A leucine flanked by a proline and a lysine sits on a loop of Immunity protein 26 from Thermomonosporaceae, the target here. The site also takes in other loops and an acidic helix, and the binder is a helical miniprotein of 93 residues. All structures and binding effects below are inferred by computation, not observed.

Target (possibly one domain of the protein): MPNMEILKPSRRKLREGDVFAFRVPRAGEHFMFGRVIRVDMPMGDSPMPGDNLVYLYGHRSKEKVPELGALTVDDLLVPPKFINRQPWLKGFFENVVHAPLEDSDVLARHCFRKPLKEVYVNDRGDVLAERIEPCGFFALDSYLTLDDAISEALGVAPASD

Starting binder: MTKLEALKLVLEKAMNKEYLRELAKNDPEMLKHVEQYINGRESALFIIFLVLLEVVGFTGEDGKKAKEIIYKASNEGKPPLEAFKKVIEVFKK

Predicted structure:
């Protein structure tokens, strides 16, 4: 059982700019938030065809609907992540508001390290000359490996199976 | 090596925990996924299969097709082993 609380499962299609809430009760009574940056990405832009790129923010709120101005690219809980739709289908992520992305909502440059290599790529199929922070991992997470990454970032022991 | 032999090798390597630890020993992020799998997080096999396809050289159009099958299964919440068996089945023909 993941550390993330089940909120509201949904099969609705993701849109760029969707803001979602999640909560890890063992880390406190606060909601935390993420944002969908890209959807249904082509192979090469992402490790998998149909991947979604998301940000997860460090901002915490007692309310399940965030102050959008608090969700800034300077305050990422973890580096950007590629994820399928399972977190929403199972209800760990719940879309709570939508706003079109502005330029300031998106990192000027993305950087991901390929597994087992010292090769850095962006989300557009380009190999970068050097590592840029924040640097993510060019790999797909499952909702369980994502839960473990979130738990680690919050200082909570990973969930047991 | 035939396509089918390469896919069976991916499966063999994925089931060999000692091999996976050695493979990932100098990549802390990859090692986290390997340890998650070894500690019972079966869903970590999705990334392990994708990485192993690259390791054995199952790339190009065949690799793309295999990744598409695996991603579809992951997005449907299916087990990773079921997904990889589907890949093998597709390439048997």
């Amino acid at each position: 059982m993941p550390n993330m609380e089940i909120l509201k499962p949904s099969r609705r299609k993701l849109r760029e700019g969707d803001v979602f809430a999640f909560r890890v009760p063992r880390a406190g009574e606060h909601f935390m938030f993420g944002r969908v940056i890209r959807v249904d990405m082509p192979m090469g832009d992402s490790p998998m065809p149909g991947d979604n790129l998301v940000y997860l923010y460090g901002h915490r709120s007692k309310e399940k609907v965030p102050e959008l101005g608090a969700l800034t690219v300077d305050d990422l809980l973890v580096p950007p992540k590629f994820i399928n739709r399972q977190p929403w289908l199972k209800g760990f992520f719940e879309n709570v508001v939508h706003a079109p992305l502005e330029d300031s909502d998106v990192l000027a440059r993305h950087c991901f390290r390929k597994p087992l290599k010292e090769v850095y790529v962006n989300d557009r199929g380009d190999v970068l000359a050097e590592r840029i922070e924040p640097c993510g991992f060019f790999a797909l997470d499952s909702y369980l490996t994502l839960d473990d990454a979130i738990s680690e970032a919050l200082g909570v022991a990973p969930a047991s199976d | 090596m035939t396509k089918l032999e390469a896919l069976k090798l991916v499966l063999e390597k994925a089931m060999n925990k000692e091999y996976l630890r050695e493979l990932a020993k100098n990549d802390p992020e990859m090692l986290k996924h390997v340890e998650q799998y070894i500690n019972g997080r079966e869903s970590a096999l999705f990334i392990i299969f994708l990485v192993l396809l690259e390791v054995v050289g199952f790339t190009g159009e065949d690799g793309k097709k295999a990744k598409e099958i695996i991603y579809k299964a992951s997005n449907e919440g299916k087990p990773p082993l079921e997904a990889f068996k589907k890949v093998i089945e597709v390439f048997k023909k």

Each mutant is built on the baseline, meaning the best binder so far, and compared with it.

## Leu23Tyr + Arg41Glu

Binder Leu23, in helix 2, rests against target Leu116. The binder's loop residue Arg41 forms salt bridges with target Asp148 and Asp161. The sequence containing both mutations is predicted to bind far more loosely. Tyr23 still meets Leu116, but Glu41 touches only target Leu144. Placing an acid near two aspartates is a plausible cause, though the mutations aren't tested separately.

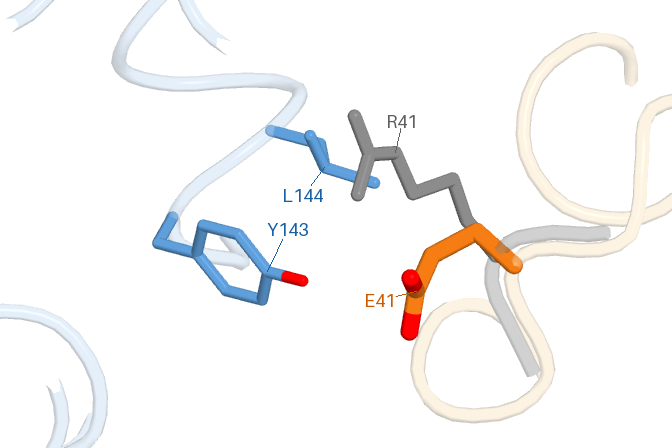
Arg41Glu near target Tyr143 and Leu144, with the old binder laid onto the new pose (old side chain gray, new orange, target blue). Only one of the repeated predictions is pictured each time, with dashes for its possible hydrogen bonds; the text goes by what most predictions agree on, which may be fewer bonds.

## Met15Lys

Met15, in binder helix 1, has no stable contact with the target. This mutant's predicted binding is on par with the baseline's. Lys15 makes no lasting contact either, which probably explains the tie. It isn't kept.

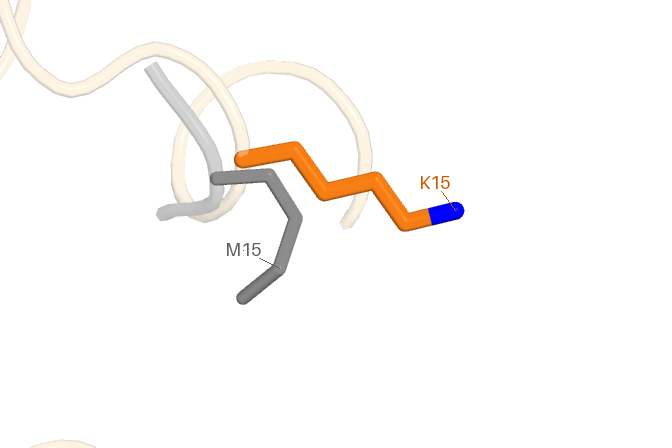
Met15Lys, with no target residue close enough to draw.

## Asp27Asn + Ser43Tyr

The binder's loop residue Asp27 pairs with target Arg113 and hydrogen-bonds to the target's Leu116 backbone. Ser43, in binder helix 4, hydrogen-bonds to target Ser142. Following these mutations, the complex shows greatly impaired binding in the model. Asn27 hydrogen-bonds to Arg113 without the charge pairing, while Tyr43 leaves Ser142 for target Leu144, Thr145 and Asp148. Either the lost charge or the added bulk could be responsible.

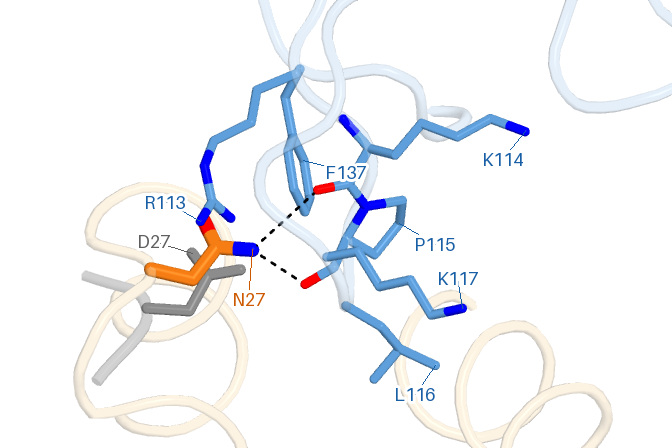
Asp27Asn beside target Arg113, Pro115 and Leu116.

## Ala24Glu + Tyr71Phe

Binder Ala24 only grazes target Leu116. Tyr71, in binder helix 5, lies against the target's Met48 to Asp51 loop, Asn84 and Leu140, and hydrogen-bonds to the target's Gly50 backbone. This mutant is expected to be much the weaker binder. The model can't place it reliably, so its contacts offer no explanation. Losing the hydroxyl and adding a charge beside a leucine are both suspects.

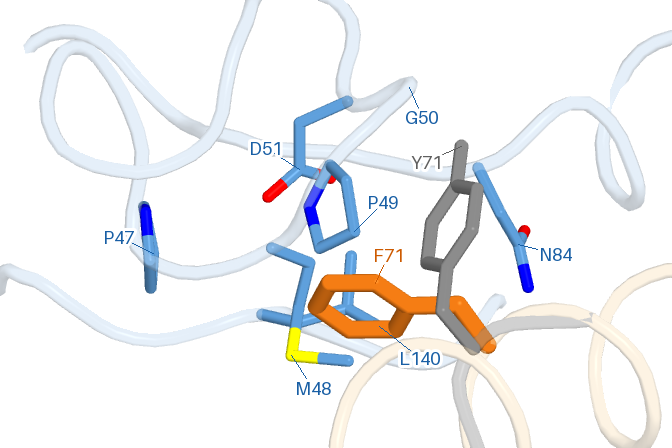
Tyr71Phe, laid onto the earlier design's pose, near target Met48, Pro49, Gly50 and Leu140.

## Met15Lys + Gln36Arg

Met15 is again away from the interface, while Gln36, in binder helix 3, touches target Thr145 and hydrogen-bonds to target Asp148. So here's the deal: this mutant is predicted to bind better. Arg36 lies against Asp148 and forms a salt bridge with target Glu152. Since Met15Lys alone was neutral, the gain likely comes from offering a positive charge to the acidic helix. Both mutations enter the baseline.

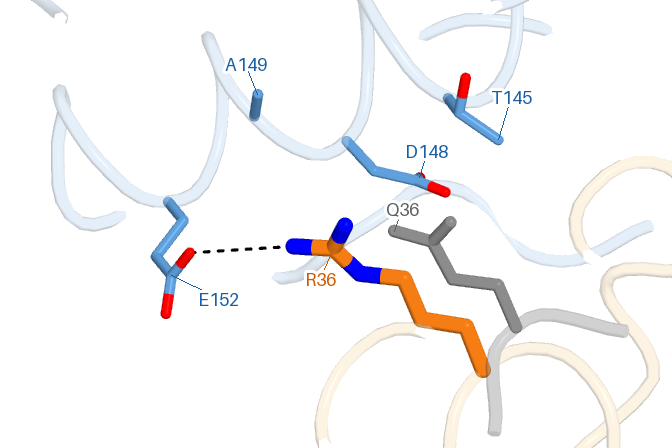
Gln36Arg facing target Thr145, Asp148 and Glu152.

## Ile47Met

Ile47, in binder helix 4, nestles against target Phe137 and Ala139. The sequence containing Ile47Met is computed to bind more loosely. Met47 keeps Ala139 but loses Phe137, suggesting that a compact, branched side chain fits this hydrophobic patch better than a flexible one.

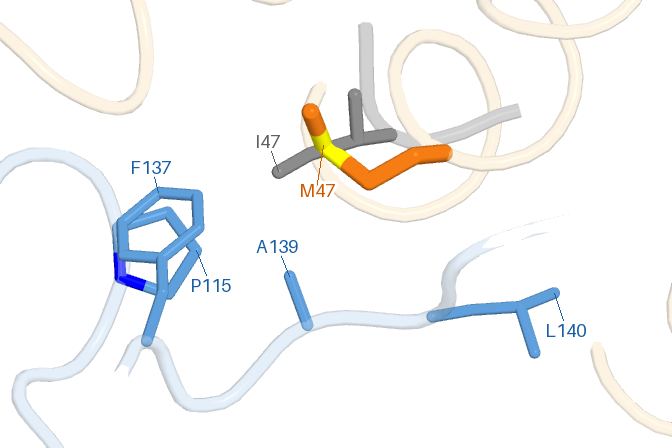
Ile47Met near target Pro115, Phe137 and Ala139.

## Arg41Leu

Binder Arg41 bridges to target Asp148 and Asp161 and also touches target Leu144. The mutant's modelled binding is level with the baseline's. Leu41 gives up both salt bridges and settles against target Tyr143 and Leu144. Hydrophobic contact apparently compensates, so a positive charge doesn't look essential here. Arg41 stays.

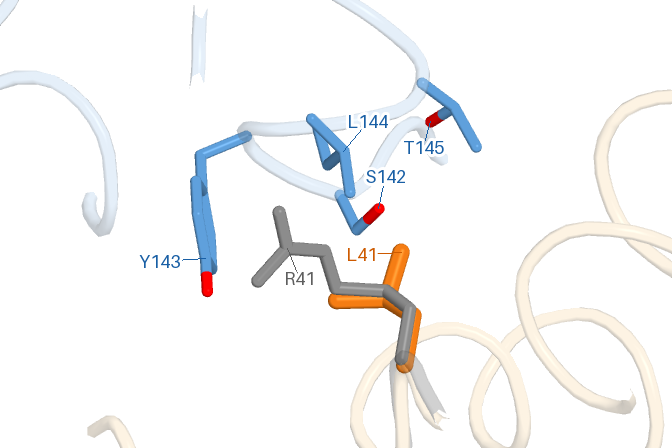
Arg41Leu beside target Tyr143 and Leu144, with the old binder laid onto the new pose.

## Ser74Asn

Ser74, in binder helix 5, makes a backbone hydrogen bond to target Asn84. Following Ser74Asn, the complex shows improved predicted binding. Asn74 keeps that bond, adds side-chain hydrogen bonds to Asn84 and the target's Asp141 backbone, and touches target Leu140. The longer amide seems to link two target loops. This becomes the baseline.

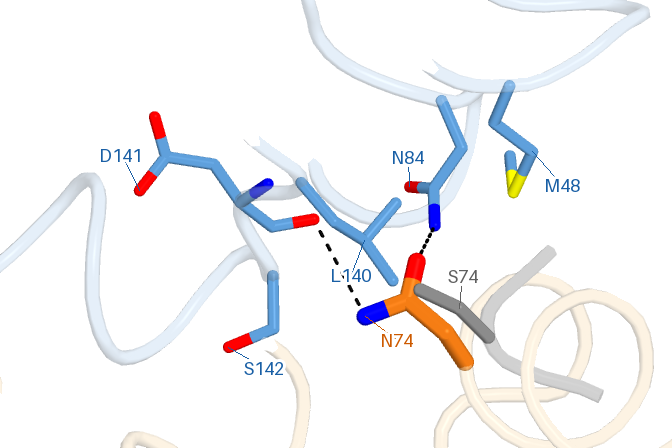
Ser74Asn among target Asn84, Leu140 and Asp141.

## Arg36Lys + Asn74Ala

Binder Arg36 contacts target Asp148 and Glu152, while binder Asn74 engages target Asn84, Leu140 and Asp141. Against the baseline, this mutant is by far the weaker binder in the prediction. Lys36 just brushes Asp148, and Ala74 holds no stable contact. Two polar anchors go at once, so the blame can't be divided.

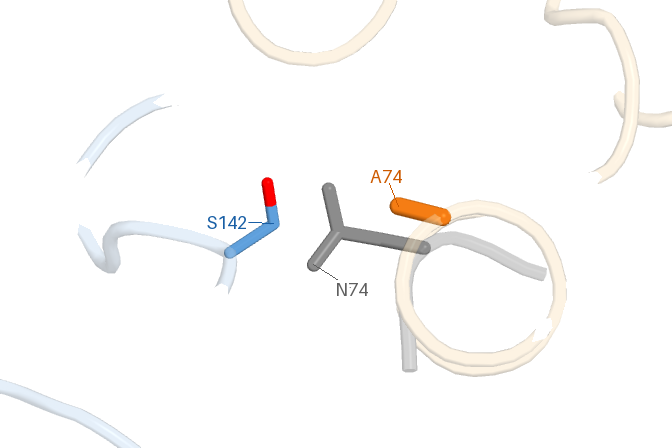
Asn74Ala near target Ser142, with the old binder laid onto the new pose.

## Tyr71Trp

Binder Tyr71 now lies against target Met43, Met48 and Pro49. The upshot for Tyr71Trp is that it's expected to bind worse. Trp71 keeps Met48 and Pro49 and hydrogen-bonds to the Pro49 backbone, but loses Met43. The larger ring may suit this loop less well, despite the extra bond.

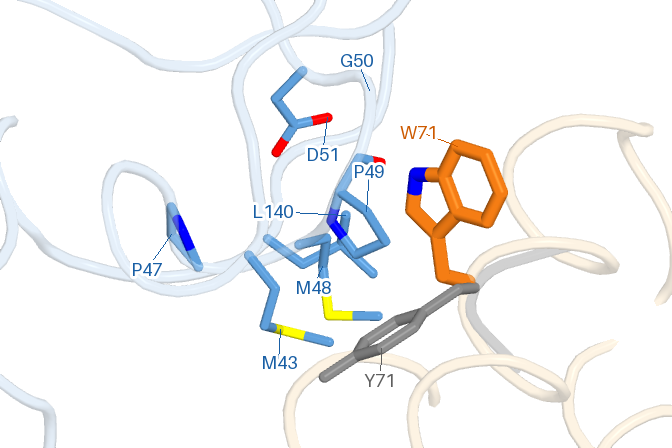
Tyr71Trp beside target Met43, Met48 and Pro49.

## Glu54Arg

Glu54, in binder helix 4, makes only glancing contact with target Lys117. The sequence containing Glu54Arg is predicted to bind about as tightly as before. Arg54 hydrogen-bonds to the target's Pro115 backbone but brings its positive charge close to Lys117. The effects may cancel, and Glu54 stays.

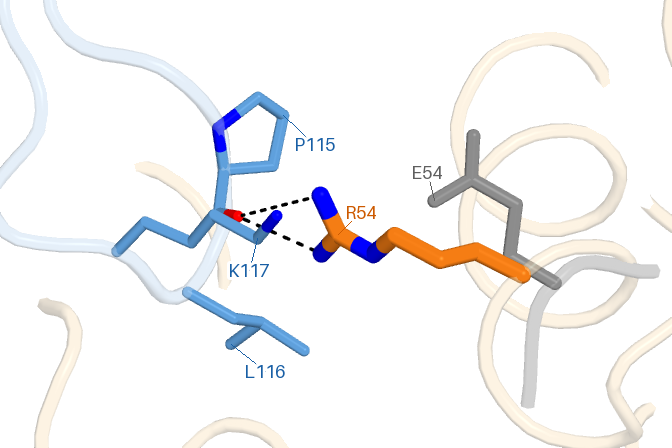
Glu54Arg near target Pro115, Leu116 and Lys117.

## Glu42Lys

Glu42, in binder helix 4, hydrogen-bonds through its backbone to target Asp161. This mutant's computed binding is stronger than the baseline's. Lys42 scarcely reaches Asp161, so direct contact doesn't explain the gain. Replacing an acid near the target's acidic C-terminus may ease repulsion, and binder Ile47 and Val51 also pick up target Pro115. The mutation is carried forward.

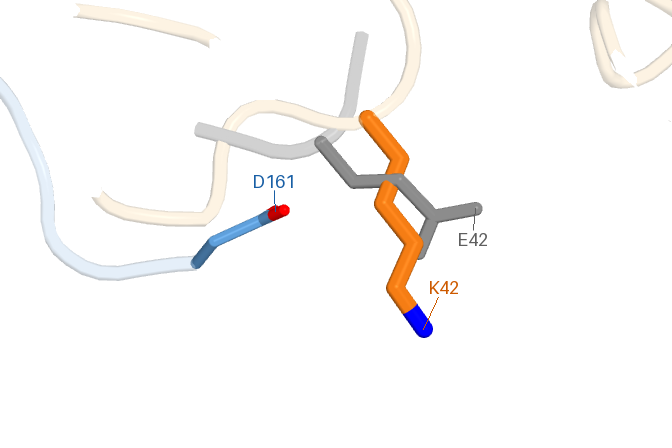
Glu42Lys near target Asp161.

## Ile70Lys

Ile70, in binder helix 5, only skims target Leu140. Following Ile70Lys, the modelled complex shows severely impaired binding. Lys70 finds no stable partner, while binder Phe46 loses target Leu140 and binder Ile47 loses target Pro115. Ile70 may support the hydrophobic face from behind, a job that would suit a charged residue poorly.

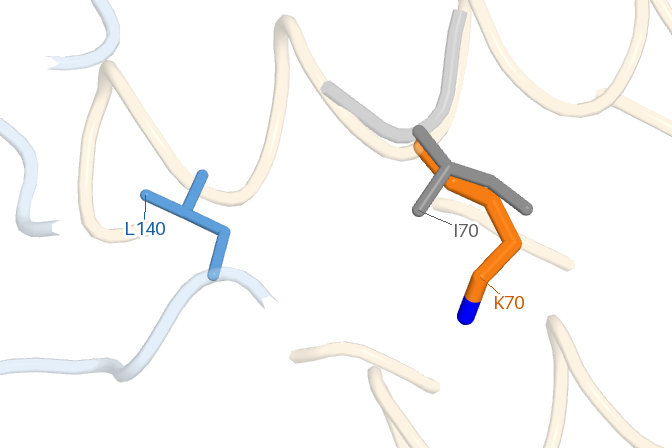
Ile70Lys near target Leu140.

## Leu23Ile

Binder Leu23 leans on target Leu116. The Leu23Ile mutant is predicted to be neither stronger nor weaker than the baseline. Ile23 makes only faint contact with Leu116, so close packing from this position may matter little. Leu23 stays.

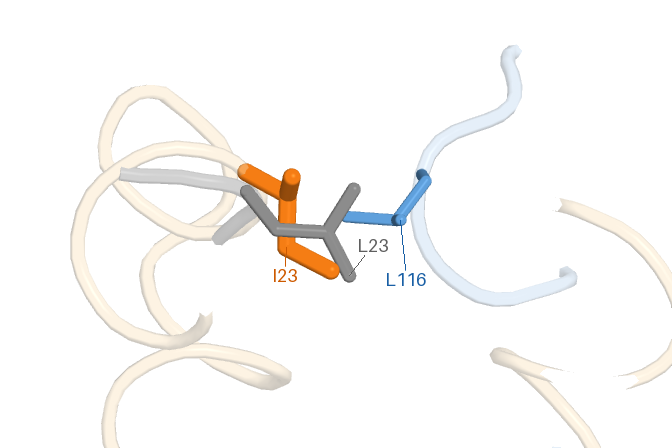
Leu23Ile beside target Leu116.

## Arg36Lys + Ser43Asp

Binder Arg36 lies against target Asp148, and binder Ser43 hydrogen-bonds to target Ser142. The verdict on this pair is that it's predicted to bind worse. Lys36 forms a salt bridge with Asp148, but Asp43 trades the Ser142 bond for contact with target Leu144. An extra acid near the acidic helix could be the problem, though neither mutation is isolated.

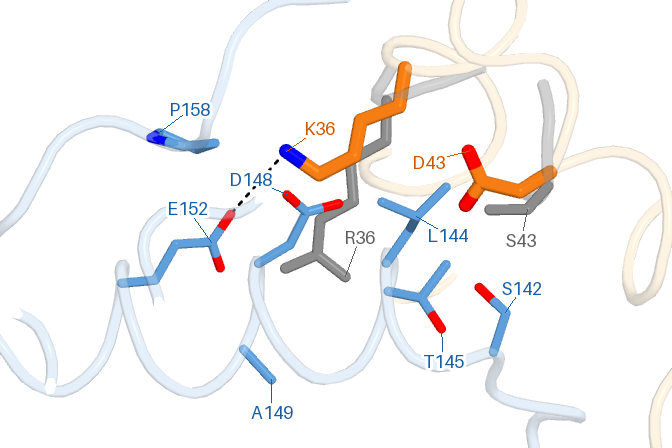
Arg36Lys + Ser43Asp near target Ser142, Leu144, Asp148 and Glu152.

## The design and its site

The best design carries Met15Lys + Gln36Arg + Glu42Lys + Ser74Asn and is predicted to bind far better than the start, with a confidently modelled interface.

Final binder: MTKLEALKLVLEKAKNKEYLRELAKNDPEMLKHVERYINGRKSALFIIFLVLLEVVGFTGEDGKKAKEIIYKANNEGKPPLEAFKKVIEVFKK

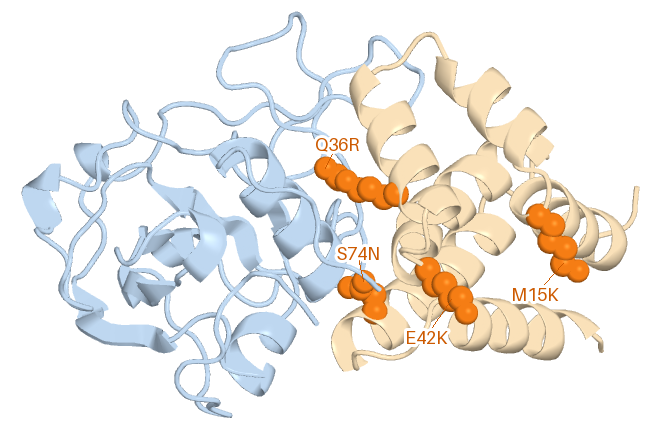
The whole final complex, with the target pale blue, the binder pale orange and the changed side chains as orange spheres.

So what does this target want? Around its Asp148, Glu152 and Asp161, the predictions favor a basic binder surface, with Arg36 and Lys42 joining Lys32. Position 41 takes arginine or leucine about equally well.

Over target Pro115, Leu116, Phe137, Ala139 and Leu140, they favor a hydrophobic face built from binder Met30, Phe46, Ile47, Leu50 and Val51, apparently backed by Ile70. Along the neighboring target loops, they favor tyrosine at binder position 71 and asparagine at 74. Binder Asp27 opposite target Arg113, and the small Ser43 opposite target Ser142, also look worth keeping, though both were changed only in double mutants.

The predictions argue against lysine at binder position 70, methionine at 47 and tryptophan at 71. With less certainty, they also disfavor lysine in place of Arg36, and acids at 41 or 43, near the target's own negative charges.